# Substitutions in a minibinder against a Bacillota transposase

The starting design was an 89-residue helical minibinder, modelled with its first helix lying across the strands of its target, a transposase IS111A/IS1328/IS1533 N-terminal domain-containing protein from Bacillota.

Target sequence: MEGPIISIDVSNGNSHYILFEKNNKKVGGVHKINHDVEGFARLKTDIKILSDKVGEKVCVVYEATGVYTHPLQRFLEKMISNNISFRR

Starting design: MKYNFDPETHKKADDIVANIMYNLAMMIIVINSPGKKADKKRKIKFYSDNVDSSLKKLEKLKEETQYKKDIQKIINEFERKLEKVLAMQ

Structure prediction before any mutation:
């Protein structure tokens, strides 16, 4: 099932993400957040808005690489959301 | 991933990058999903072919503009990401 997705490109100390509703339907532009309380609150808000709009849980997808992804991974693990990651 | 391009080039690059990021995400989802190995392999190939197609569009955009180094860096980054995702299988 091609439900809503947030694709995240993780960098050291910040992330960029894009929201998709269904079938590659992009919503809005590229978002940038720092890996801090304010940035993660914005991501949480975007997850909730997208989930409410589509009526489904959001699949958060990112490449898990090294230690700089740990703050994002820890934040996502605290949320009741379907997230997927990969490692080498 | 922020680039300082003229508005026309910026829009083209954003559209191409969004397609790459979507298709990479779908590959990761398929890899981590239950299902028949043959079905998953077919889906992964579909999405990886779409990434390759988008990378070719970035190559073409690179050739058409003055931003060759910046666009090449984007291409290199997504080629590495594609390689890592394919290795997850």
């Amino acid at each position: 099932m091609e439900g809503p997705i947030i694709s995240i490109d993780v960098s050291n100390g910040n992330s960029h993400y894009i929201l998709f509703e269904k079938n590659n339907k992009k919503v809005g532009g590229v978002h940038k957040i720092n890996h801090d309380v304010e940035g993660f609150a914005r991501l949480k808000t975007d997850i909730k808005i997208l989930s409410d709009k589509v009526g489904e849980k959001v699949c958060v997808v990112y490449e898990a690489t090294g230690v700089y992804t740990h703050p994002l991974q820890r934040f996502l693990e605290k949320m009741i959301s379907n997230n997927i990651s990969f490692r080498r | 991933m922020k680039y300082n391009f003229d508005p026309e080039t910026h829009k083209k690059a954003d559209d191409i990058v969004a397609n790459i990021m979507y298709n990479l995400a779908m590959m990761i989802i398929v890899i981590n999903s239950p299902g028949k190995k043959a079905d998953k392999k077919r889906k992964i190939k579909f999405y990886s072919d779409n990434v390759d197609s988008s990378l070719k569009k970035l190559e073409k955009l690179k050739e058409e503009t003055q931003y060759k180094k910046d666009i090449q860096k984007i291409i290199n980054e997504f080629e590495r990401k594609l390689e890592k995702v394919l290795a997850m299988q």

On helix 1, binder M21 sat against target S7 and I18, and binder Y22 against target F20 and N24. Binder A25, I28 and I29 covered a hydrophobic patch around target V61. From helix 3, binder K81 formed salt bridges with target D9 and E63, while binder E77 lay near the like-charged D9. Binder M1 touched target D9 and H16.

All structures here, and all gains, losses and ties, are computed estimates rather than measurements. Each candidate was made from, and compared with, the best design so far, called the reference. Substitutions always name binder residues.

## A18→M

The A18→M substitution severely compromised predicted affinity. The alanine, on helix 1, had only grazed target I18, F20 and K26, and with methionine the binder could not be placed reliably. There was probably too little room for a long side chain.

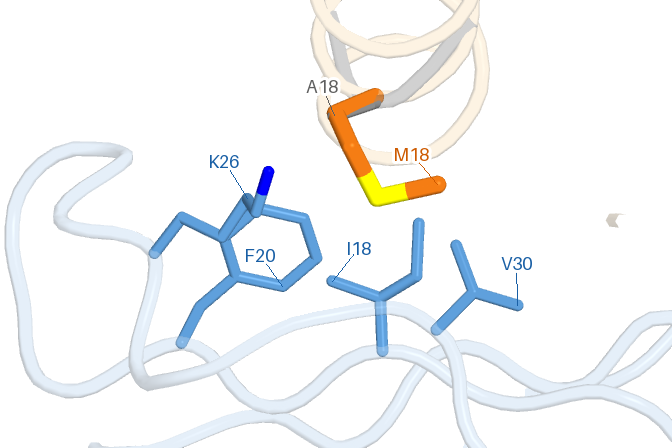
A18→M overlaid on the reference pose, with the old side chain gray, the new one orange, and target I18, F20, K26 and V30 blue. The close-ups each come from a single predicted structure, whose polar contacts are dashed; the text counts only contacts that most of the models share.

## A25→Y

The A25→Y change seemed to hurt predicted binding. Binder A25 had rested on target V61, whereas the tyrosine candidate had no dependable pose. An aromatic ring here may hold the helix away from the strands.

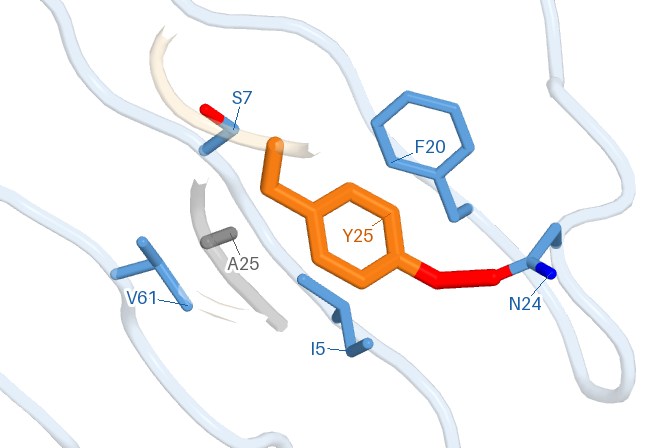
A25→Y with target I5, S7, F20, N24 and V61.

## Y22→N

Relative to the reference, Y22→N made the design a far poorer predicted binder. Tyrosine had lain against target F20 and N24 and hydrogen-bonded to the N24 backbone. Asparagine gave no convincing complex, presumably because it offers neither the ring's surface nor its reach.

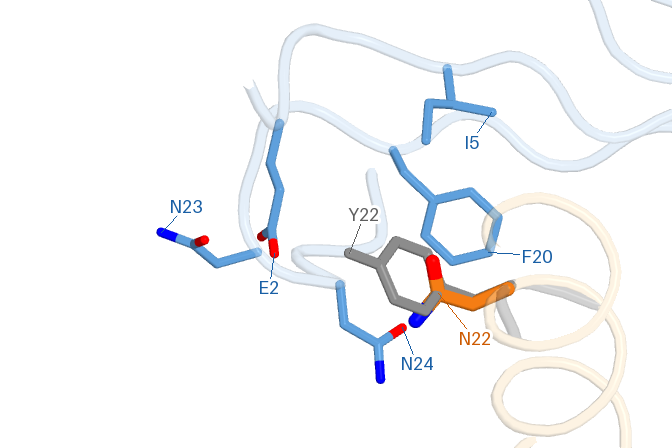
Y22→N overlaid on the reference pose, with target I5, F20, N23 and N24.

## N32→L

Given N32→L, the candidate was expected to fall short of the reference in binding. Binder N32 had only brushed target I84, and leucine left the binder's placement uncertain. So faint a contact does not explain the loss.

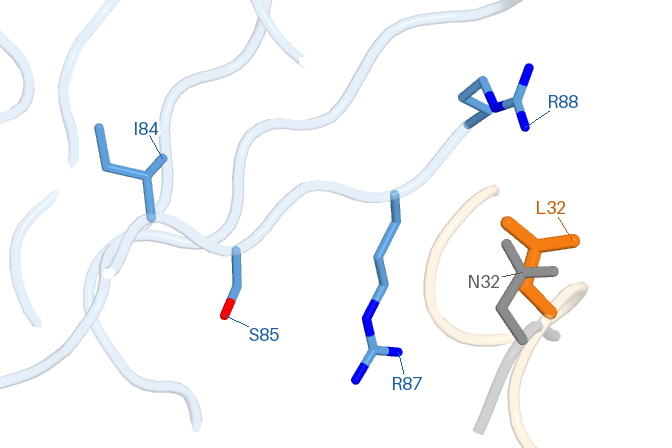
N32→L with target I84, S85, R87 and R88.

## M21→H

The M21→H substitution left predicted affinity about the same. Histidine still touched target I18 but gave up the packing and backbone hydrogen bond to target S7, and binder Y22 lost its hydrogen bond to target N24. The contacts do not show why these losses were tolerated.

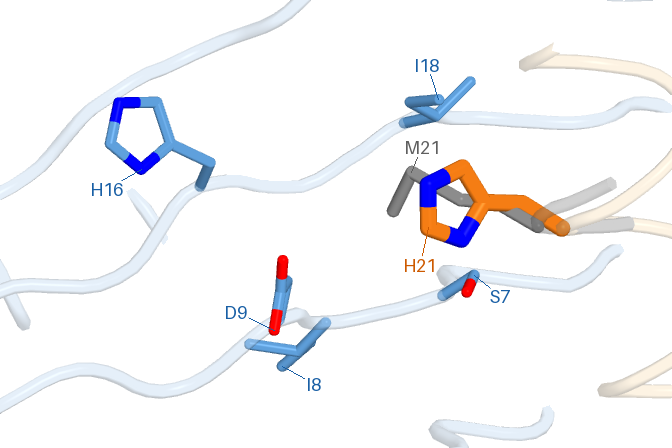
M21→H with target S7, I8, D9, H16 and I18.

## M21→L

The M21→L change appeared to weaken modelled binding. Leucine kept the backbone hydrogen bond to target S7 and the contact with target I18, but stopped packing against S7. Binder M1 also left target H16, binder Y22 lost its hydrogen bond, and binder K81 lost its salt bridge to target E63. Branched leucine may fit less easily than flexible methionine or flat histidine.

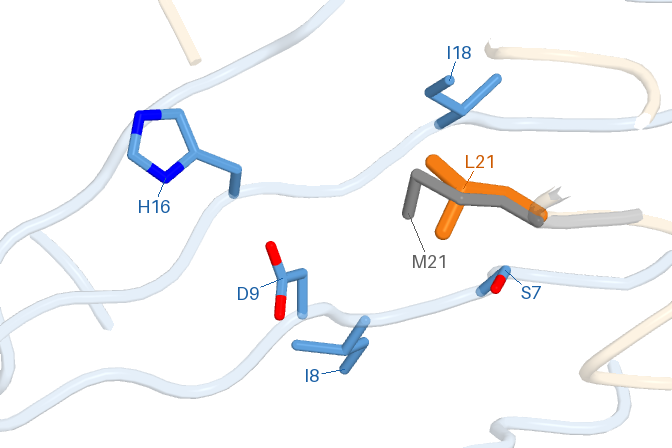
M21→L with target S7, I8, D9, H16 and I18.

## K2→D

Compared with the reference, K2→D produced a far better predicted binder. Lysine, in the binder's N-terminal loop, had made no lasting contact. Aspartate hydrogen-bonded to target H16 and lay against target K32 in a salt bridge, so the charge reversal plausibly anchored the loop. Binder D14 also came to touch target V30, while binder N19 lost its hydrogen bond to target N24. This candidate became the reference, and D2 was carried forward.

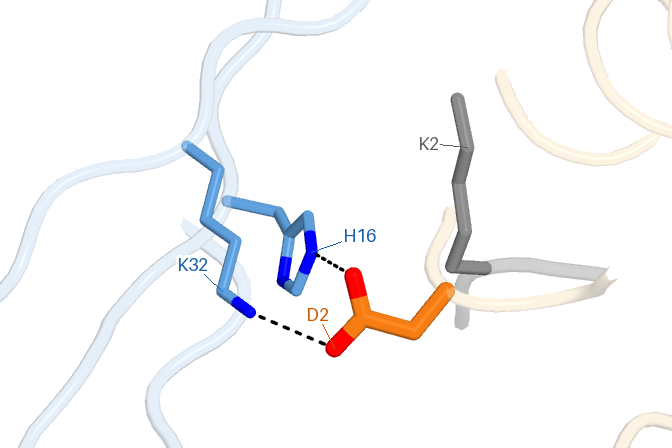
K2→D with target H16 and K32.

## D14→E

With D14→E, the candidate was expected to bind about as well as the reference. The longer acid still touched target V30, hydrogen-bonded to its backbone and reached target G29. Binder D15 paired with target K26, but binder E77 approached the like-charged target D9. The added contacts brought no clear gain, and D14 stayed.

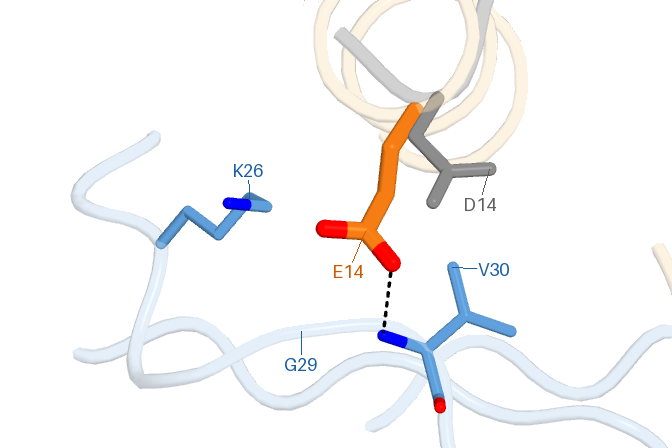
D14→E with target K26, G29 and V30.

## M21→K

The M21→K substitution sharply reduced predicted affinity. In the reference, methionine nestled among target S7, I8, D9 and I18, and with lysine no reliable pose emerged. Burying a full charge against these strands is probably costly, a cost that the mostly neutral histidine would have avoided.

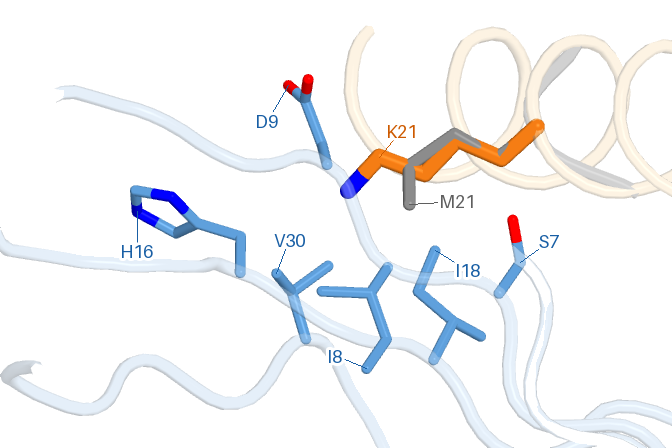
M21→K overlaid on the reference pose, with target S7, I8, D9, H16, I18 and V30.

## R80→K

The R80→K change seemed to do nothing to predicted binding, and was not kept. Neither residue engaged the target steadily from this helix 3 position, and the positive charge was preserved. Binder E77 again lay close to target D9.

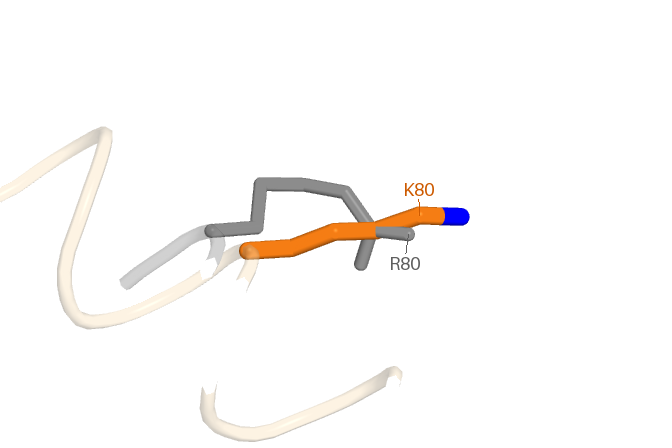
R80→K, with no target residue near enough to be drawn.

## D2→N

Against the reference, D2→N gave a poorer predicted binder. Asparagine still leaned on target K32, but the salt bridge and the hydrogen bond to target H16 were gone, as was the hydrogen bond from binder Y22. Since the amide is about the size of the acid, the negative charge is likely what mattered.

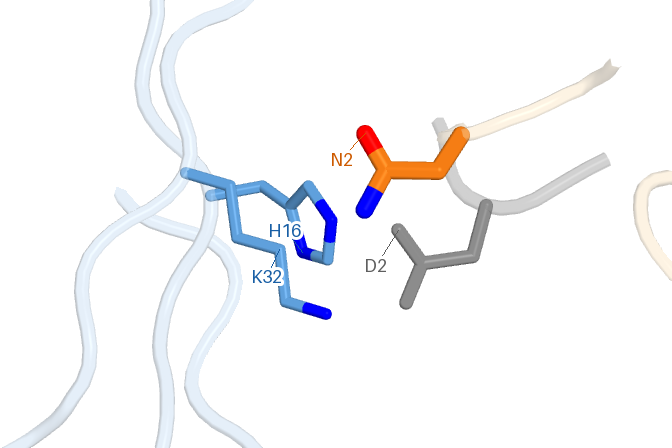
D2→N with target H16 and K32.

## I29→Y

Carrying I29→Y, the candidate was expected to bind less well than the reference. Isoleucine had fitted against target I5, C59 and V61, whereas tyrosine met target M1 and R87 instead. Some contacts appeared along helix 1, but binder D2 and Y22 lost their hydrogen bonds. The ring was perhaps too large for the original hydrophobic site.

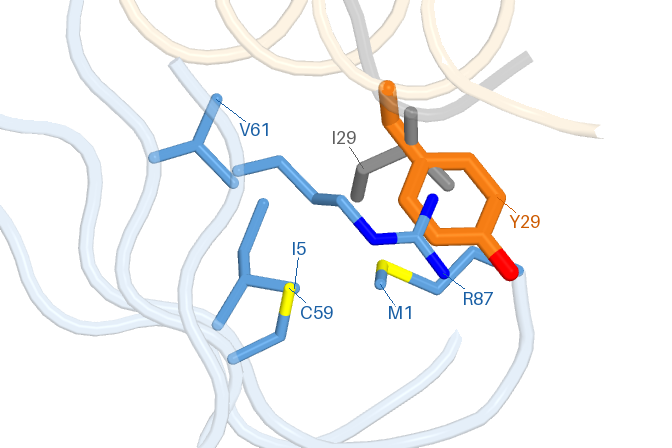
I29→Y with target M1, I5, C59, V61 and R87.

## H10→L

The H10→L substitution greatly lowered computed affinity. Neither side chain held a steady target contact, yet packing was lost between binder D2 and target K32, binder D14 and target V30, and binder M21 and target I8. Direct contacts do not explain this, though histidine may help position the start of helix 1.

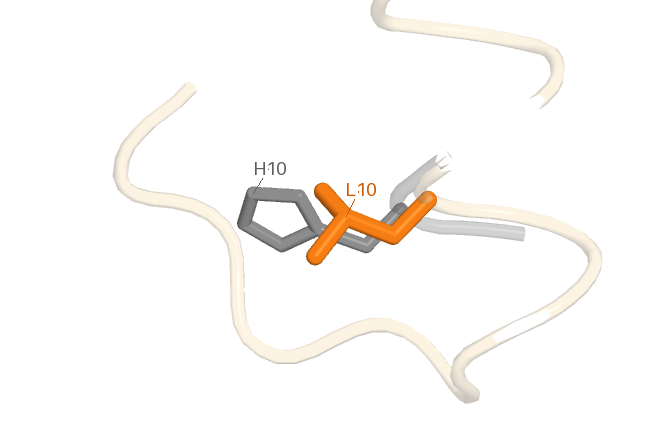
H10→L, with no target residue near enough to be drawn.

## A25→L

The A25→L change appeared to hurt predicted binding badly. Where alanine had sat against target V61, leucine yielded no trustworthy complex. Leucine suits a valine neighbour chemically, so size is the likelier problem.

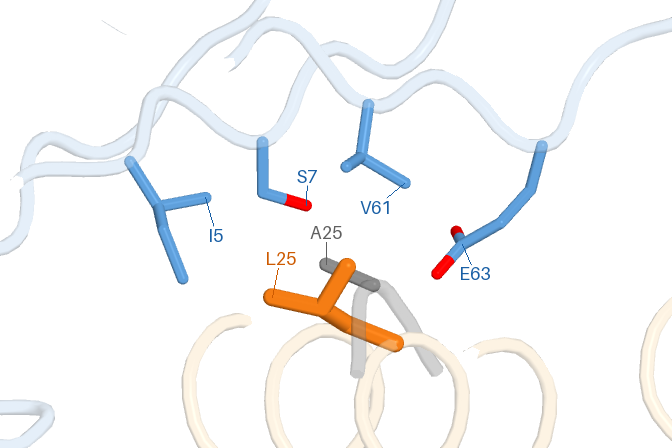
A25→L with target I5, S7, V61 and E63.

## A25→M

Relative to the reference, A25→M made a much weaker predicted binder. Alanine's contact with target V61 again gave way to an uncertain pose. With aromatic, branched and flexible replacements all disfavored, the helix seems to pass too close to the target here for a large residue.

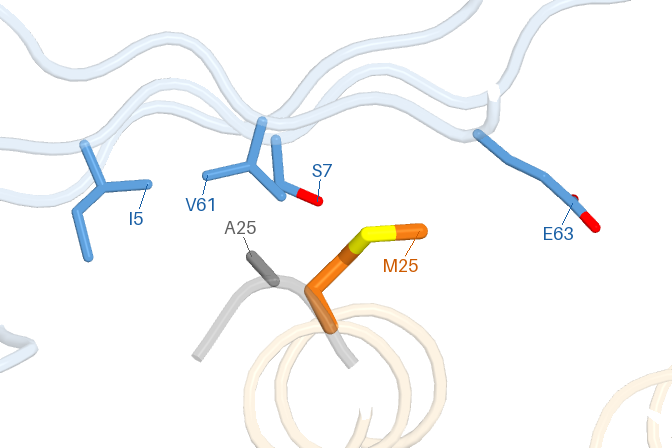
A25→M with target I5, S7, V61 and E63.

## M21→L on the D2 background

Given M21→L, now alongside D2, the candidate was expected to fall far short of the reference in binding. Methionine had contacted target S7, I8, D9 and I18, and this time leucine could not be modelled in a dependable pose. The loss on both backgrounds suggests that shape matters here beyond hydrophobicity.

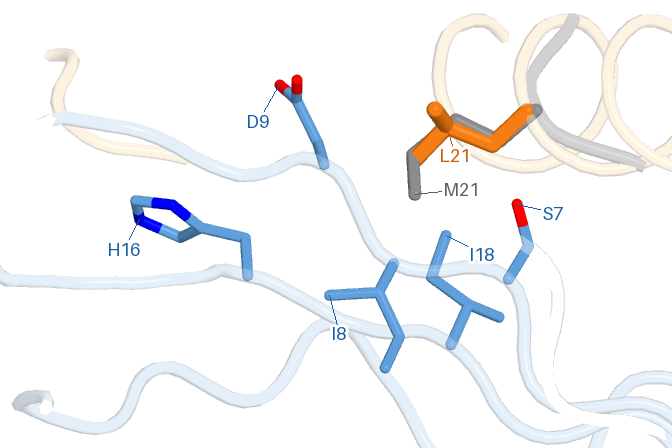
M21→L with target S7, I8, D9, H16 and I18.

## D14→A

The D14→A substitution cut predicted affinity substantially. Alanine lost the contact with target V30, and binder M1 came away from target D9 and H16, although binder M26 picked up target M1. As glutamate had been tolerated, this position may need reach, negative charge or both.

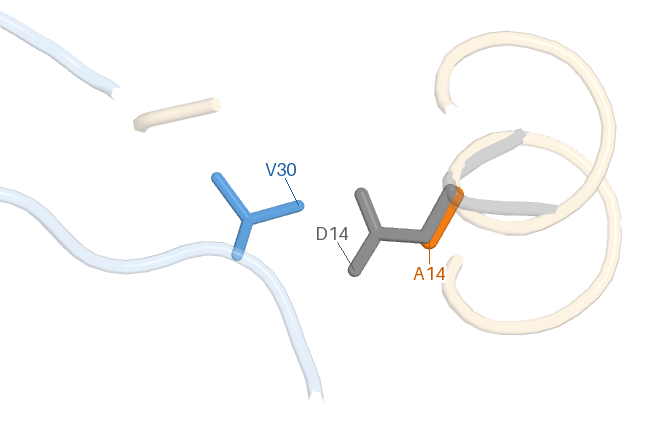
D14→A with target V30.

## E77→H

The E77→H change seemed to help predicted binding. Glutamate had no steady contact in the reference, though it lay near target D9 in several other models. Histidine packed against D9 and hydrogen-bonded to it, plausibly replacing repulsion with attraction. In addition, binder D15 paired with target K26, binder I28 reached target Y62, and binder K81 hydrogen-bonded to the backbone of target V10. This candidate, carrying D2 and H77, became the reference.

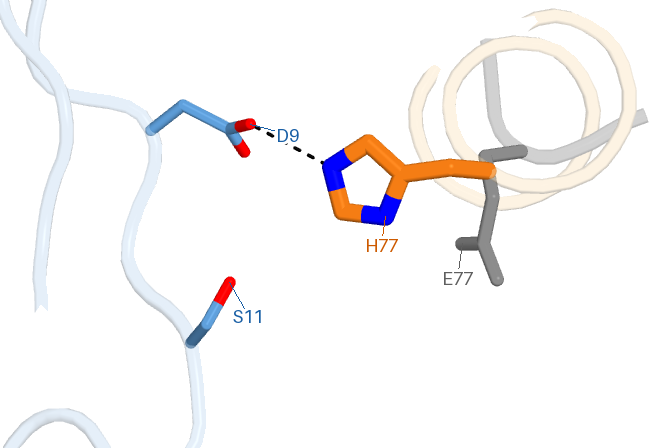
E77→H with target D9 and S11.

## V85→I

Compared with the reference, V85→I gave a roughly equivalent predicted binder. Both side chains rested on target E63, so the extra carbon apparently fitted without adding anything. V85 was retained.

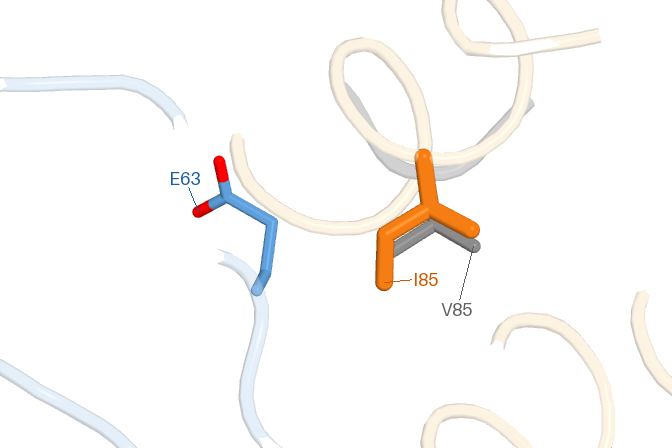
V85→I with target E63.

## The best design: K2→D/E77→H

The best design of the series carried K2→D/E77→H. It was predicted to bind far better than the starting design, and its interface was modelled with confidence.

Final sequence: MDYNFDPETHKKADDIVANIMYNLAMMIIVINSPGKKADKKRKIKFYSDNVDSSLKKLEKLKEETQYKKDIQKIINHFERKLEKVLAMQ

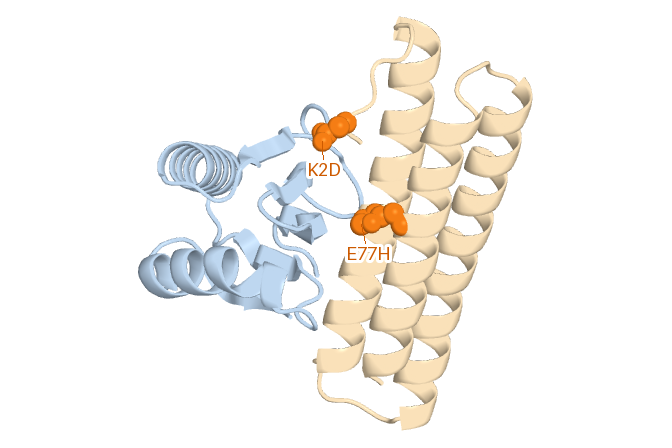
The whole final complex, with the target pale blue, the binder pale orange and the K2→D/E77→H side chains as orange spheres.

## What this target wants from a binder

The predictions favor a helix fitted closely to the target's strands. Binder position 21 suits methionine against target S7 and I18, with histidine tolerated on the starting background. Position 22 favors tyrosine against target F20 and N24, while binder I28 and I29 supply aliphatic packing around target V61. Alanine did best at binder positions 18 and 25, apparently because space is tight.

Around that core, the predictions favor polar residues that complement the target's charges: aspartate at binder position 2 for target H16 and K32, and histidine at 77 for target D9. Either acid serves at binder position 14, beside target V30. Binder K81 and D15 also formed modelled salt bridges, though neither was varied, and conservative swaps at 80 and 85 made little difference.

On the binder, the predictions argue against bulk at 18 and 25, leucine or lysine at 21, asparagine at 22, tyrosine at 29, and losing the acid at 2 or 14. Leucine was also disfavored at 10 and 32, so a position with little or no target contact is not necessarily free to change.